The target is 3-oxoadipate enol-lactonase, a bacterial enzyme from Pseudomonadota. The binder is a nanobody, numbered sequentially along its chain. All structures and binding effects described here are computed, not measured.

Target sequence: MPYLDHAGARLFYTVDGPDGASAIVFSNSLGADHTMWQPQADALAGEYRVVRYDTRGHGRSTFDGKPFDIDTLGRDVLAVLDALEIDTAAFCGLSMGGSTGQWLGIHAPERFSHIVLANTAAKIGGTDGWNTRIATVLRDGMGVMVEPSVQRWFTSGFVARENAAIAPLREVLAALDPQGYAANCAAVRDADFRTTASSITVPVLVIAGSDDPSTTAAEGRALADAIPNARYLELPAAHISSFEQPARFTQALREFLR

Starting nanobody: QVQLQESGGGLVQAGGSLTLSCAVSGLISSINAMGWFRQAPGKEREFVAAIYAISGYTYYTDSVKGRFTISRDNAKNTVFLQMNSLKPEDTAVYYCAAMLKGVKLRVIRLEAYSYWGQGTQVTVSS

Predicted structure:
Amino acid sequence: MPYLDHAGARLFYTVDGPDGASAIVFSNSLGADHTMWQPQADALAGEYRVVRYDTRGHGRSTFDGKPFDIDTLGRDVLAVLDALEIDTAAFCGLSMGGSTGQWLGIHAPERFSHIVLANTAAKIGGTDGWNTRIATVLRDGMGVMVEPSVQRWFTSGFVARENAAIAPLREVLAALDPQGYAANCAAVRDADFRTTASSITVPVLVIAGSDDPSTTAAEGRALADAIPNARYLELPAAHISSFEQPARFTQALREFLR
Amino acid sequence: QVQLQESGGGLVQAGGSLTLSCAVSGLISSINAMGWFRQAPGKEREFVAAIYAISGYTYYTDSVKGRFTISRDNAKNTVFLQMNSLKPEDTAVYYCAAMLKGVKLRVIRLEAYSYWGQGTQVTVSS
């Protein structure tokens, strides 16, 4: 079954590639779902067991409408691994998924061989900005978020060049449950790893976008510097670097996981 | 090492309820999952339910789904099995077991568990 029930949510997941291969789990950005990772899944499923899931309240995953925090988002990943009986996996999370990855590195390091933290920071954004976004989506729904999000997610050149490829990502965001989006905003708003990221001992790769306005390359560099064994890579992309620079992002994963 | 002590067994009428407890002590941080198994007279020990330590994800054998609930109180280091709508075929000795981190077997497998309690008898009369 591509669903599991966990902690008041029904989580959608998908698995590609050989059952016996080394596993990698992908965790989506706020406003996206598992489909943002399709370029990576297509490229890696020949050699890895590729696990993708939809974060609670995103895509095909539901939740019970109750507030949650980053601890819940981290435990959801572990529930997916436990349901699939995967003892150890690599993890790759982008933005919100990067906050989830930091939590996992701190609280469940034995479950992960490698952690990739893409387009993220130890503290993402400020409280006022997040509270404004929460209020906006609860008042106005998701439609008003679509074009501002795309402008942050991708460079203007990429949007102009690849508008057809981006259209499904617009549709995912437009169709999102505003309550699910808002609850995840609150979880990200309240996550702060600036004093605890140094305790992560799992091998880490931090990937940043040179043009990322949401989680800047400087913030990504600071995160890498805080983690004892982290490597740092900067790609010519905005916020969703895995989709904008799929070949470079995927090659970096292969090299880091080797 | 890990020590396990079951309690809460007894005699109950069909349709009734019991709660089993398993007190956990020792190297609790080494535990990946806790399980309940049972052994009816003349039968092999069989899986009932399991709970993962960090995620809280649960597994149940089909015959108990919807009737039994496994849970954990981390403050008390105690694992519970709430058994509702009990049937005579639930009559067995119930064992608590601990699976350590790093074991590469499924939680339903008896061989996955390194530490066991002494067992507690549950008898369901018709």
């Amino acid at each position: 079954m591509p669903y599991l029930d966990h902690a008041g949510a029904r989580l959608f997941y998908t698995v590609d590639g050989p059952d016996g291969a080394s596993a990698i789990v992908f965790s989506n950005s706020l406003g996206a779902d598992h489909t943002m990772w399709q370029p990576q899944a297509d490229a890696l499923a020949g050699e890895y067991r590729v696990v993708r899931y939809d974060t609670r309240g995103h895509g095909r995953s539901t939740f019970d409408g109750k507030p949650f925090d980053i601890d819940t988002l981290g435990r959801d990943v572990l529930a997916v691994l436990d349901a699939l009986e995967i003892d150890t996996a690599a993890f790759c999370g982008l933005s919100m998924g990067g906050s989830t990855g930091q939590w996992l590195g701190i609280h469940a390091p034995e479950r992960f061989s490698h952690i990739v933290l893409a387009n993220t920071a130890a503290k993402i954004g400020g409280t006022d900005g997040w509270n404004t976004r929460i209020a906006t989506v609860l008042r106005d729904g998701m439609g008003v978020m679509v074009e501002p999000s795309v402008q942050r997610w991708f460079t203007s050149g990429f949007v102009a060049r690849e508008n057809a490829a981006i259209a499904p990502l617009r549709e995912v965001l437009a169709a999102l449950d505003p309550q699910g989006y808002a609850a995840n905003c609150a979880a990200v708003r309240d996550a702060d790893f600036r004093t605890t990221a140094s305790s992560i001992t799992v091998p880490v790769l931090v990937i940043a976008g040179s043009d990322d306005p949401s989680t800047t390359a400087a913030e990504g560099r600071a995160l890498a510097d805080a983690i004892p064994n982290a490597r740092y890579l900067e790609l010519p992309a905005a916020h969703i670097s895995s989709f904008e620079q799929p070949a470079r992002f995927t090659q970096a994963l292969r090299e880091f996981l080797r | 090492q890990v020590q396990l002590q079951e309690s809460g067994g007894g005699l109950v009428q069909a349709g009734g309820s019991l709660t089993l407890s398993c007190a956990v002590s020792g190297l609790i941080s080494s535990i990946n999952a806790m399980g309940w198994f049972r052994q009816a007279p003349g039968k092999e020990r069989e899986f009932v339910a399991a709970i993962y330590a960090i995620s809280g994800y649960t597994y149940y054998t089909d015959s108990v789904k919807g009737r039994f609930t496994i849970s954990r109180d981390n403050a008390k280091n105690t694992v519970f099995l709430q058994m509702n709508s009990l049937k005579p075929e639930d009559t067995a000795v119930y064992y608590c077991a601990a699976m350590l981190k790093g074991v590469k077997l499924r939680v339903i497998r008896l061989e996955a568990y390194s530490y066991w309690g002494q067992g507690t008898q549950v008898t369901v009369s018709s």

The site centres on a target helix carrying R75, L78, A79, D82 and A83. Around it lie a strand with L4 and H6, a loop with E85 and D87, and another helix with E110 and R111. At the start, the binder's CDR2 residues Y52, I54, S55, Y57 and Y59 cover the central helix and strand. In CDR3, K101, K104 and R106 form salt bridges with the target's E110, D87 and E85, respectively. Each variant is made from, and compared with, the best design so far, called the working design.

In the model, do N32->R and L105->G together tighten or loosen the complex? They tighten it, and both enter the working design. In CDR1, N32 only grazes the target's R111, whereas arginine forms a salt bridge with D87, despite lying near R111's like charge. The binder's K104 gives up its own bridge to D87. In CDR3, L105 has no lasting contact, and glycine just brushes D87. The new charge pair is a plausible cause, but neither mutation is tested alone.

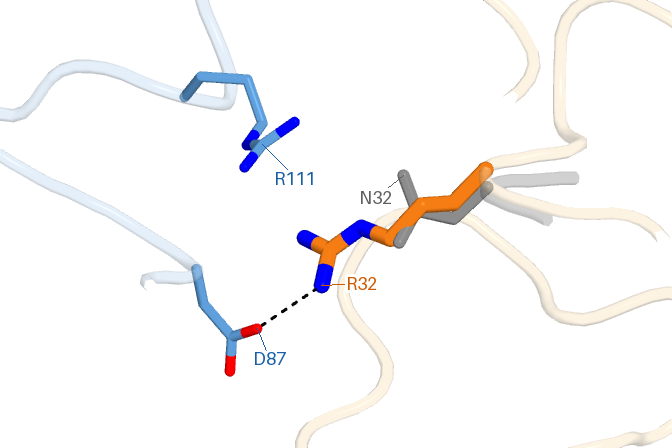
N32->R beside target D87 and R111, with the old side chain gray, the new one orange and target residues blue. In every panel, a dashed line is a polar contact in that particular model; the text follows the consensus of the predictions, so the two can differ.

What verdict would you give Y52->S with G105->D? Strongly unfavourable: predicted binding falls sharply. Beforehand, Y52 rests against the target's D82 and G105 is close to D87. Afterwards, the model cannot place the binder reliably. An aspartate near D87 could be repelled, but its effect cannot be separated from that of removing the ring.

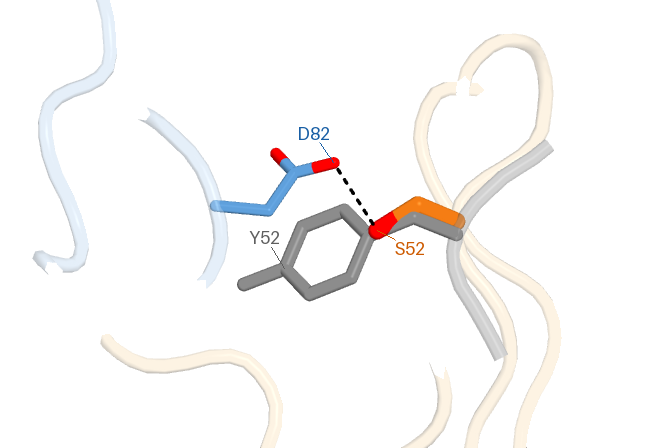
Y52->S beside target D82.

Is predicted binding enhanced by M99->K? Yes, and the lysine is kept. Neither side chain at this CDR3 position makes a stable contact with the target, while the binder's R32 trades close packing with D87 for packing with R111. Extra positive charge may suit this acidic site, though the contacts do not explain the gain.

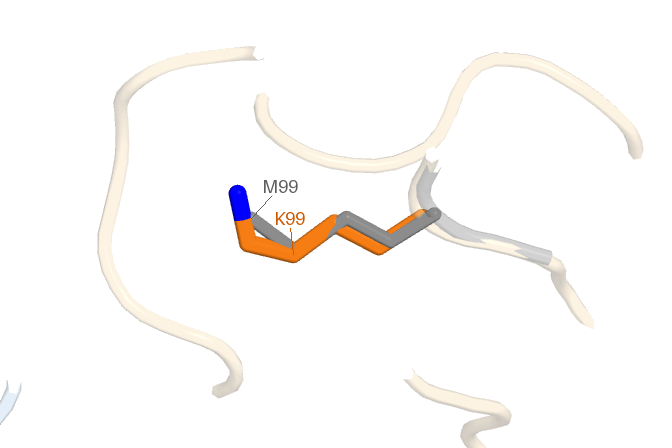
M99->K, with no target residue near enough to draw.

Gain, loss or no change from R106->Y? A predicted loss, so arginine stays. Both residues lie against the target's E85, but only arginine forms a salt bridge with it. A neutral ring apparently cannot replace that attraction.

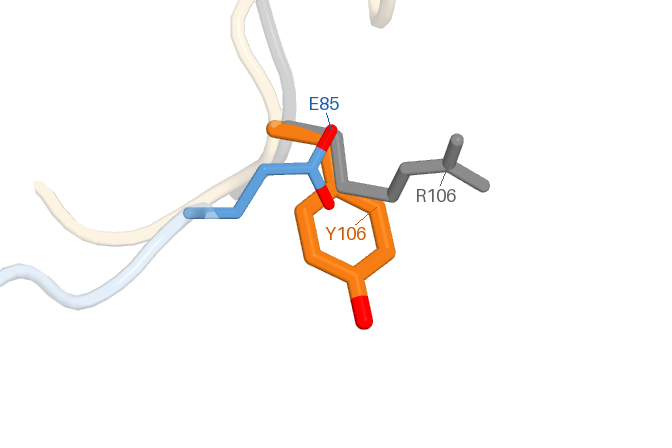
R106->Y beside target E85.

Does Y52->R tighten or loosen the modelled complex? It loosens it greatly and is dropped. Arginine keeps the tyrosine's contact with the target's D82 and adds a salt bridge. However, it also comes near the target's positive R111, and the binder's R32 stops resting against that residue. Crowding positive charges here may cost more than the bridge returns.

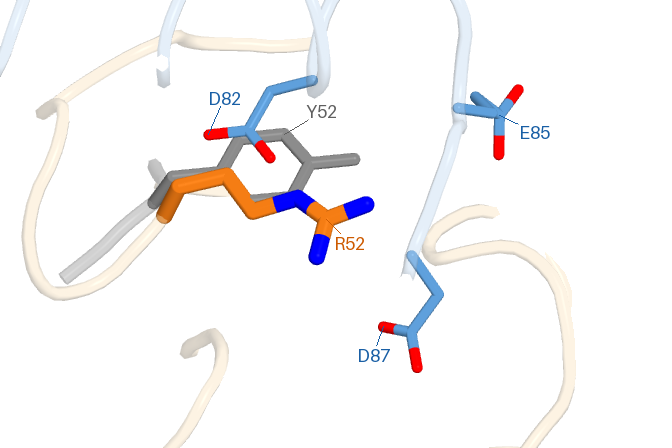
Y52->R among target D82, E85 and D87.

How would you judge S55->T? Very unfavourably, as computed binding drops steeply. Like serine, threonine sits against the target's L78 and A79 and hydrogen bonds to D82, but the backbone hydrogen bond to H6 disappears. The binder's I54 also leaves L78, and Y57 leaves L4 and A79. New contacts from binder Y59 and V107 to E85 do not compensate. The extra methyl group seems to unseat CDR2 from a snug fit.

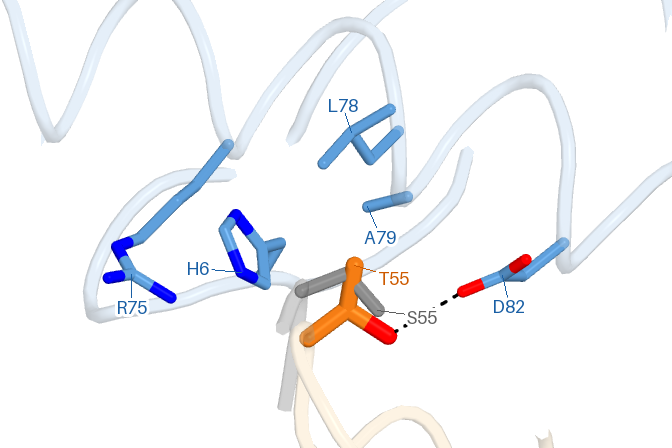
S55->T among target H6, R75, L78, A79 and D82.

Is binding predicted to improve when S55->T is paired with V107->A? No, it is much diminished, and neither mutation is kept. In CDR3, the valine's slight contact with the target's E85 becomes a backbone hydrogen bond, and binder Y59 also settles against E85. Yet position 55 again loses its bond to H6, I54 loses its hold on R75 and L78, and Y57 parts from L4. Since threonine fares badly alone, it is the likely cause, and alanine does not rescue it.

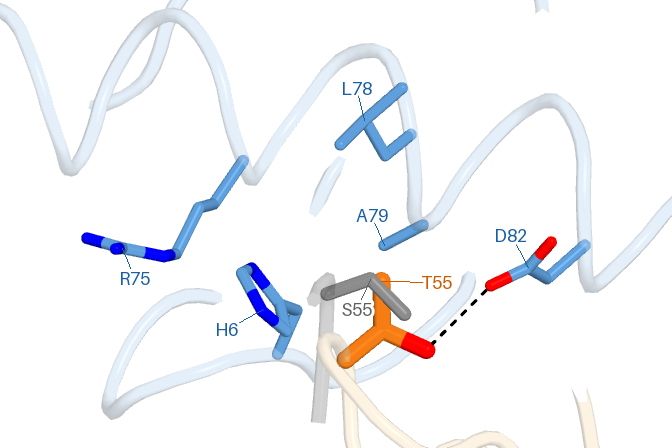
S55->T, from the paired variant, among target H6, R75, L78, A79 and D82.

Does R32->E bring a gain, a loss or no change? A large predicted loss, and arginine remains. R32 bridges to the target's D87 and leans against R111, while the glutamate variant yields no dependable arrangement of the complex. Glutamate might seem a good partner for R111, but repulsion from D87 and E110 probably matters more.

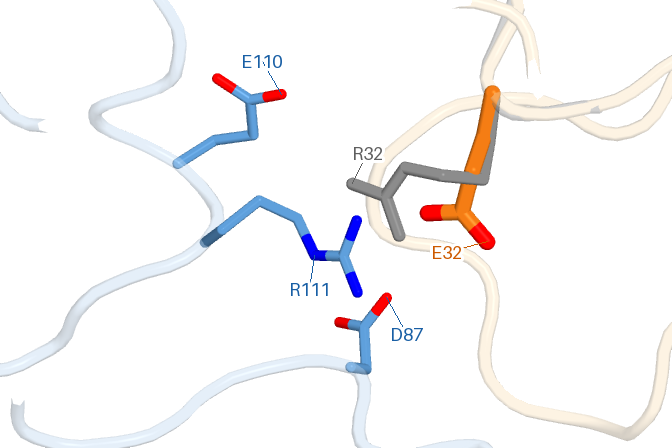
R32->E, laid onto the earlier design's pose, with target D87, E110 and R111.

Is the computed complex tighter or looser with I108->A? Tighter, and the mutation joins the working design. Neither residue at this CDR3 position keeps contact with the target. Elsewhere, the binder's Y52 gains a hydrogen bond to the backbone of D82, and V107 gains a backbone hydrogen bond to E85. The effect looks indirect, perhaps because a smaller side chain lets its neighbours settle.

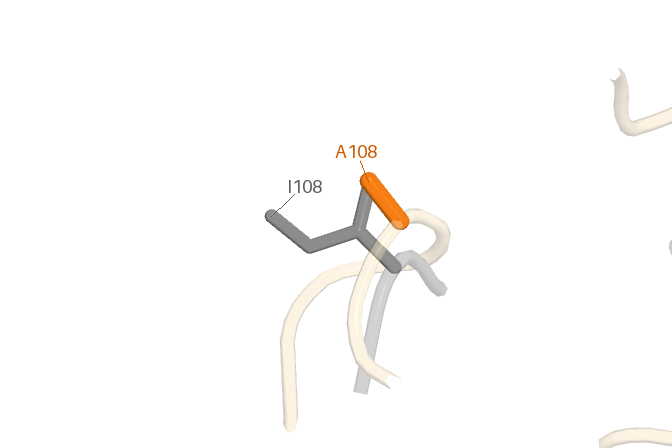
I108->A, with no target residue within drawing range.

What is your verdict on Y57->D? Strongly unfavourable for predicted binding, so tyrosine stays. Its ring spans the target's L4, A79, D82 and A83, and with aspartate the model finds no convincing way to dock the binder. The mutation strips cover from a mostly nonpolar patch and puts negative charge near D82, and either could be damaging.

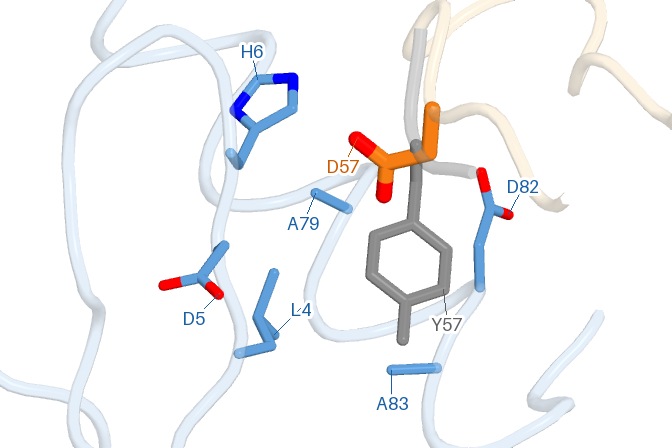
Y57->D with target L4, D5, H6, A79, D82 and A83.

Do Y52->G and K101->L together enhance predicted binding? Yes, and both are carried forward. Glycine gives up the tyrosine's hydrogen bond and nearly all its contact with the target's D82. Leucine exchanges the lysine's salt bridge with E110 for a broader fit against D87, E110 and R111, whose side chains offer carbon surface as well as charge. Meanwhile, the binder's R32 stops leaning on R111, meets D82 and adds salt bridges with D82 and E85.

Removing the ring may make room for R32, though neither mutation can be credited alone. Tyrosine is evidently dispensable in this setting, so the earlier setback with serine may owe more to its partner, G105->D.

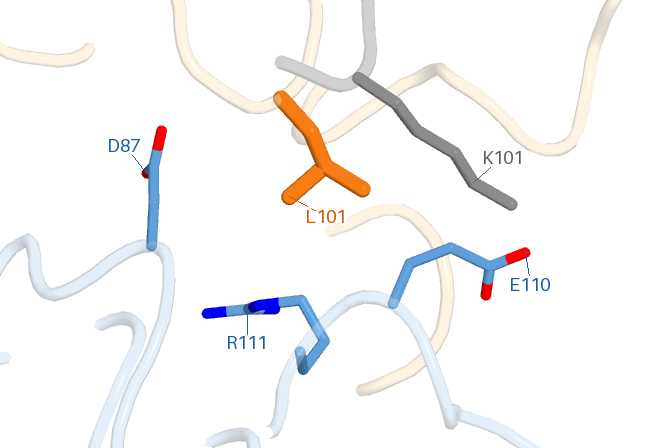
K101->L against target D87, E110 and R111.

Gain, loss or no change for Y59->R? Essentially no predicted change, and the working design keeps tyrosine. Y59 lies against the target's D82 and hydrogen bonds to its backbone, whereas arginine bonds to the backbone of A83. One backbone bond seems to stand in for the other, and the added charge forms no salt bridge.

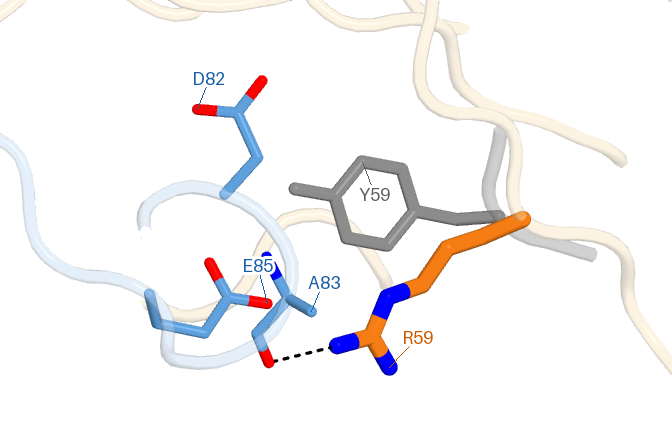
Y59->R near target D82, A83 and E85.

Does the model show S55->L tightening or loosening the complex? It shows a marked loosening, and serine is retained. Serine fits against the target's L78 and A79 while bonding to H6 and D82, but the leucine variant has no trustworthy placement. Leucine is bulkier and lacks the hydroxyl. Because threonine keeps a hydroxyl and also does poorly, limited room is the likeliest shared explanation.

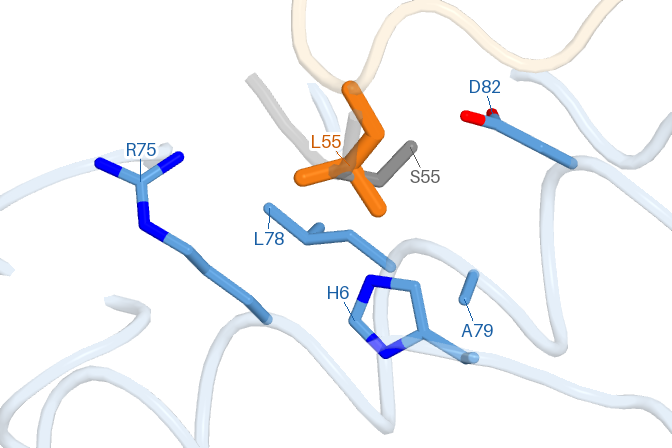
S55->L with target H6, R75, L78, A79 and D82.

What verdict does S29->V earn? Neutral: computed binding is about flat, and the mutation is not adopted. This CDR1 serine only skims the target's E110, and valine makes no persistent contact. There appears to be little to lose at this edge.

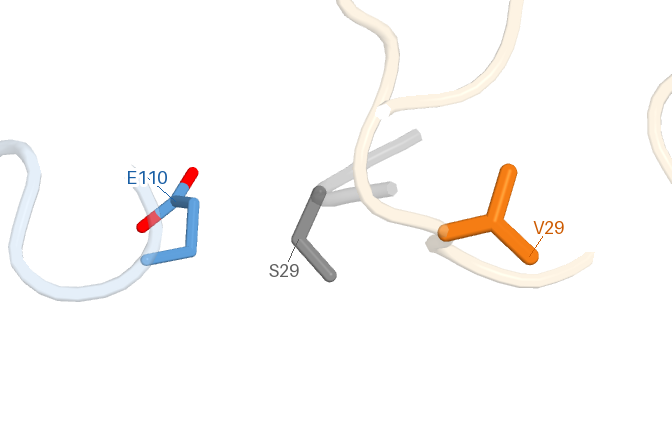
S29->V near target E110.

Is modelled binding enhanced by V103->I? No, it is essentially unaltered, so valine stays. Both CDR3 side chains make only glancing contact with the target's D87, and the extra carbon seems to find nothing to fill.

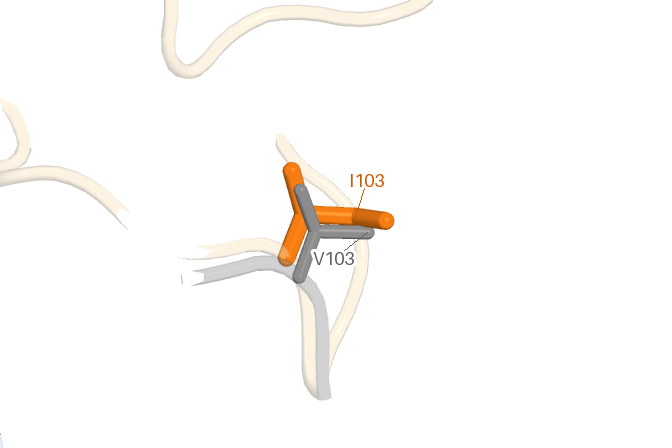
V103->I, with no target residue close enough to show.

The best design overall carries N32->R, Y52->G, M99->K, K101->L, L105->G and I108->A. It is predicted to bind far better than the starting nanobody, and its interface is modelled with confidence.

Final sequence: QVQLQESGGGLVQAGGSLTLSCAVSGLISSIRAMGWFRQAPGKEREFVAAIGAISGYTYYTDSVKGRFTISRDNAKNTVFLQMNSLKPEDTAVYYCAAKLLGVKGRVARLEAYSYWGQGTQVTVSS

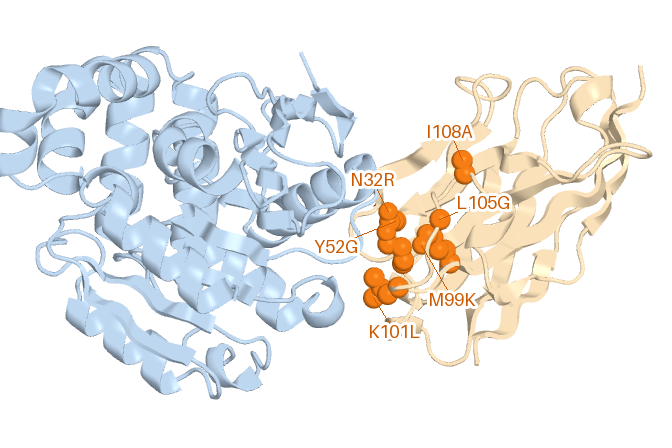
The final complex, with the target pale blue, the binder pale orange and side chains that differ from the start as orange spheres.

Against the target's central helix and strand, the predictions favour a closely fitted CDR2. Binder position 55 wants a small serine, which bonds to D82 while its backbone reaches H6. Position 57 favours a broad ring over L4, H6, A79, D82 and A83. Beside them, I54 covers L78 and makes a backbone bond to R75, while position 59 accepts tyrosine or arginine as a partner for the target's backbone.

At the acidic patch of D82, E85 and D87, the predictions favour well-placed positive charge. In the final model, the binder's R32 bridges to all of these residues and K99 bridges to D87, supported by backbone bonds from G102 to D87 and from V107 to E85. Arginine is preferred to tyrosine at 106, although it ends up against E85 without a salt bridge. Leucine at 101, lying across D87, E110 and R111, is favoured in combination with glycine at 52, and alanine at 108 seems to help indirectly.

The predictions argue against enlarging binder residue 55, putting acidic side chains at 32 or 57, and placing arginine at 52, near the target's R111. They show little return from the modest changes tried at the peripheral positions 29 and 103.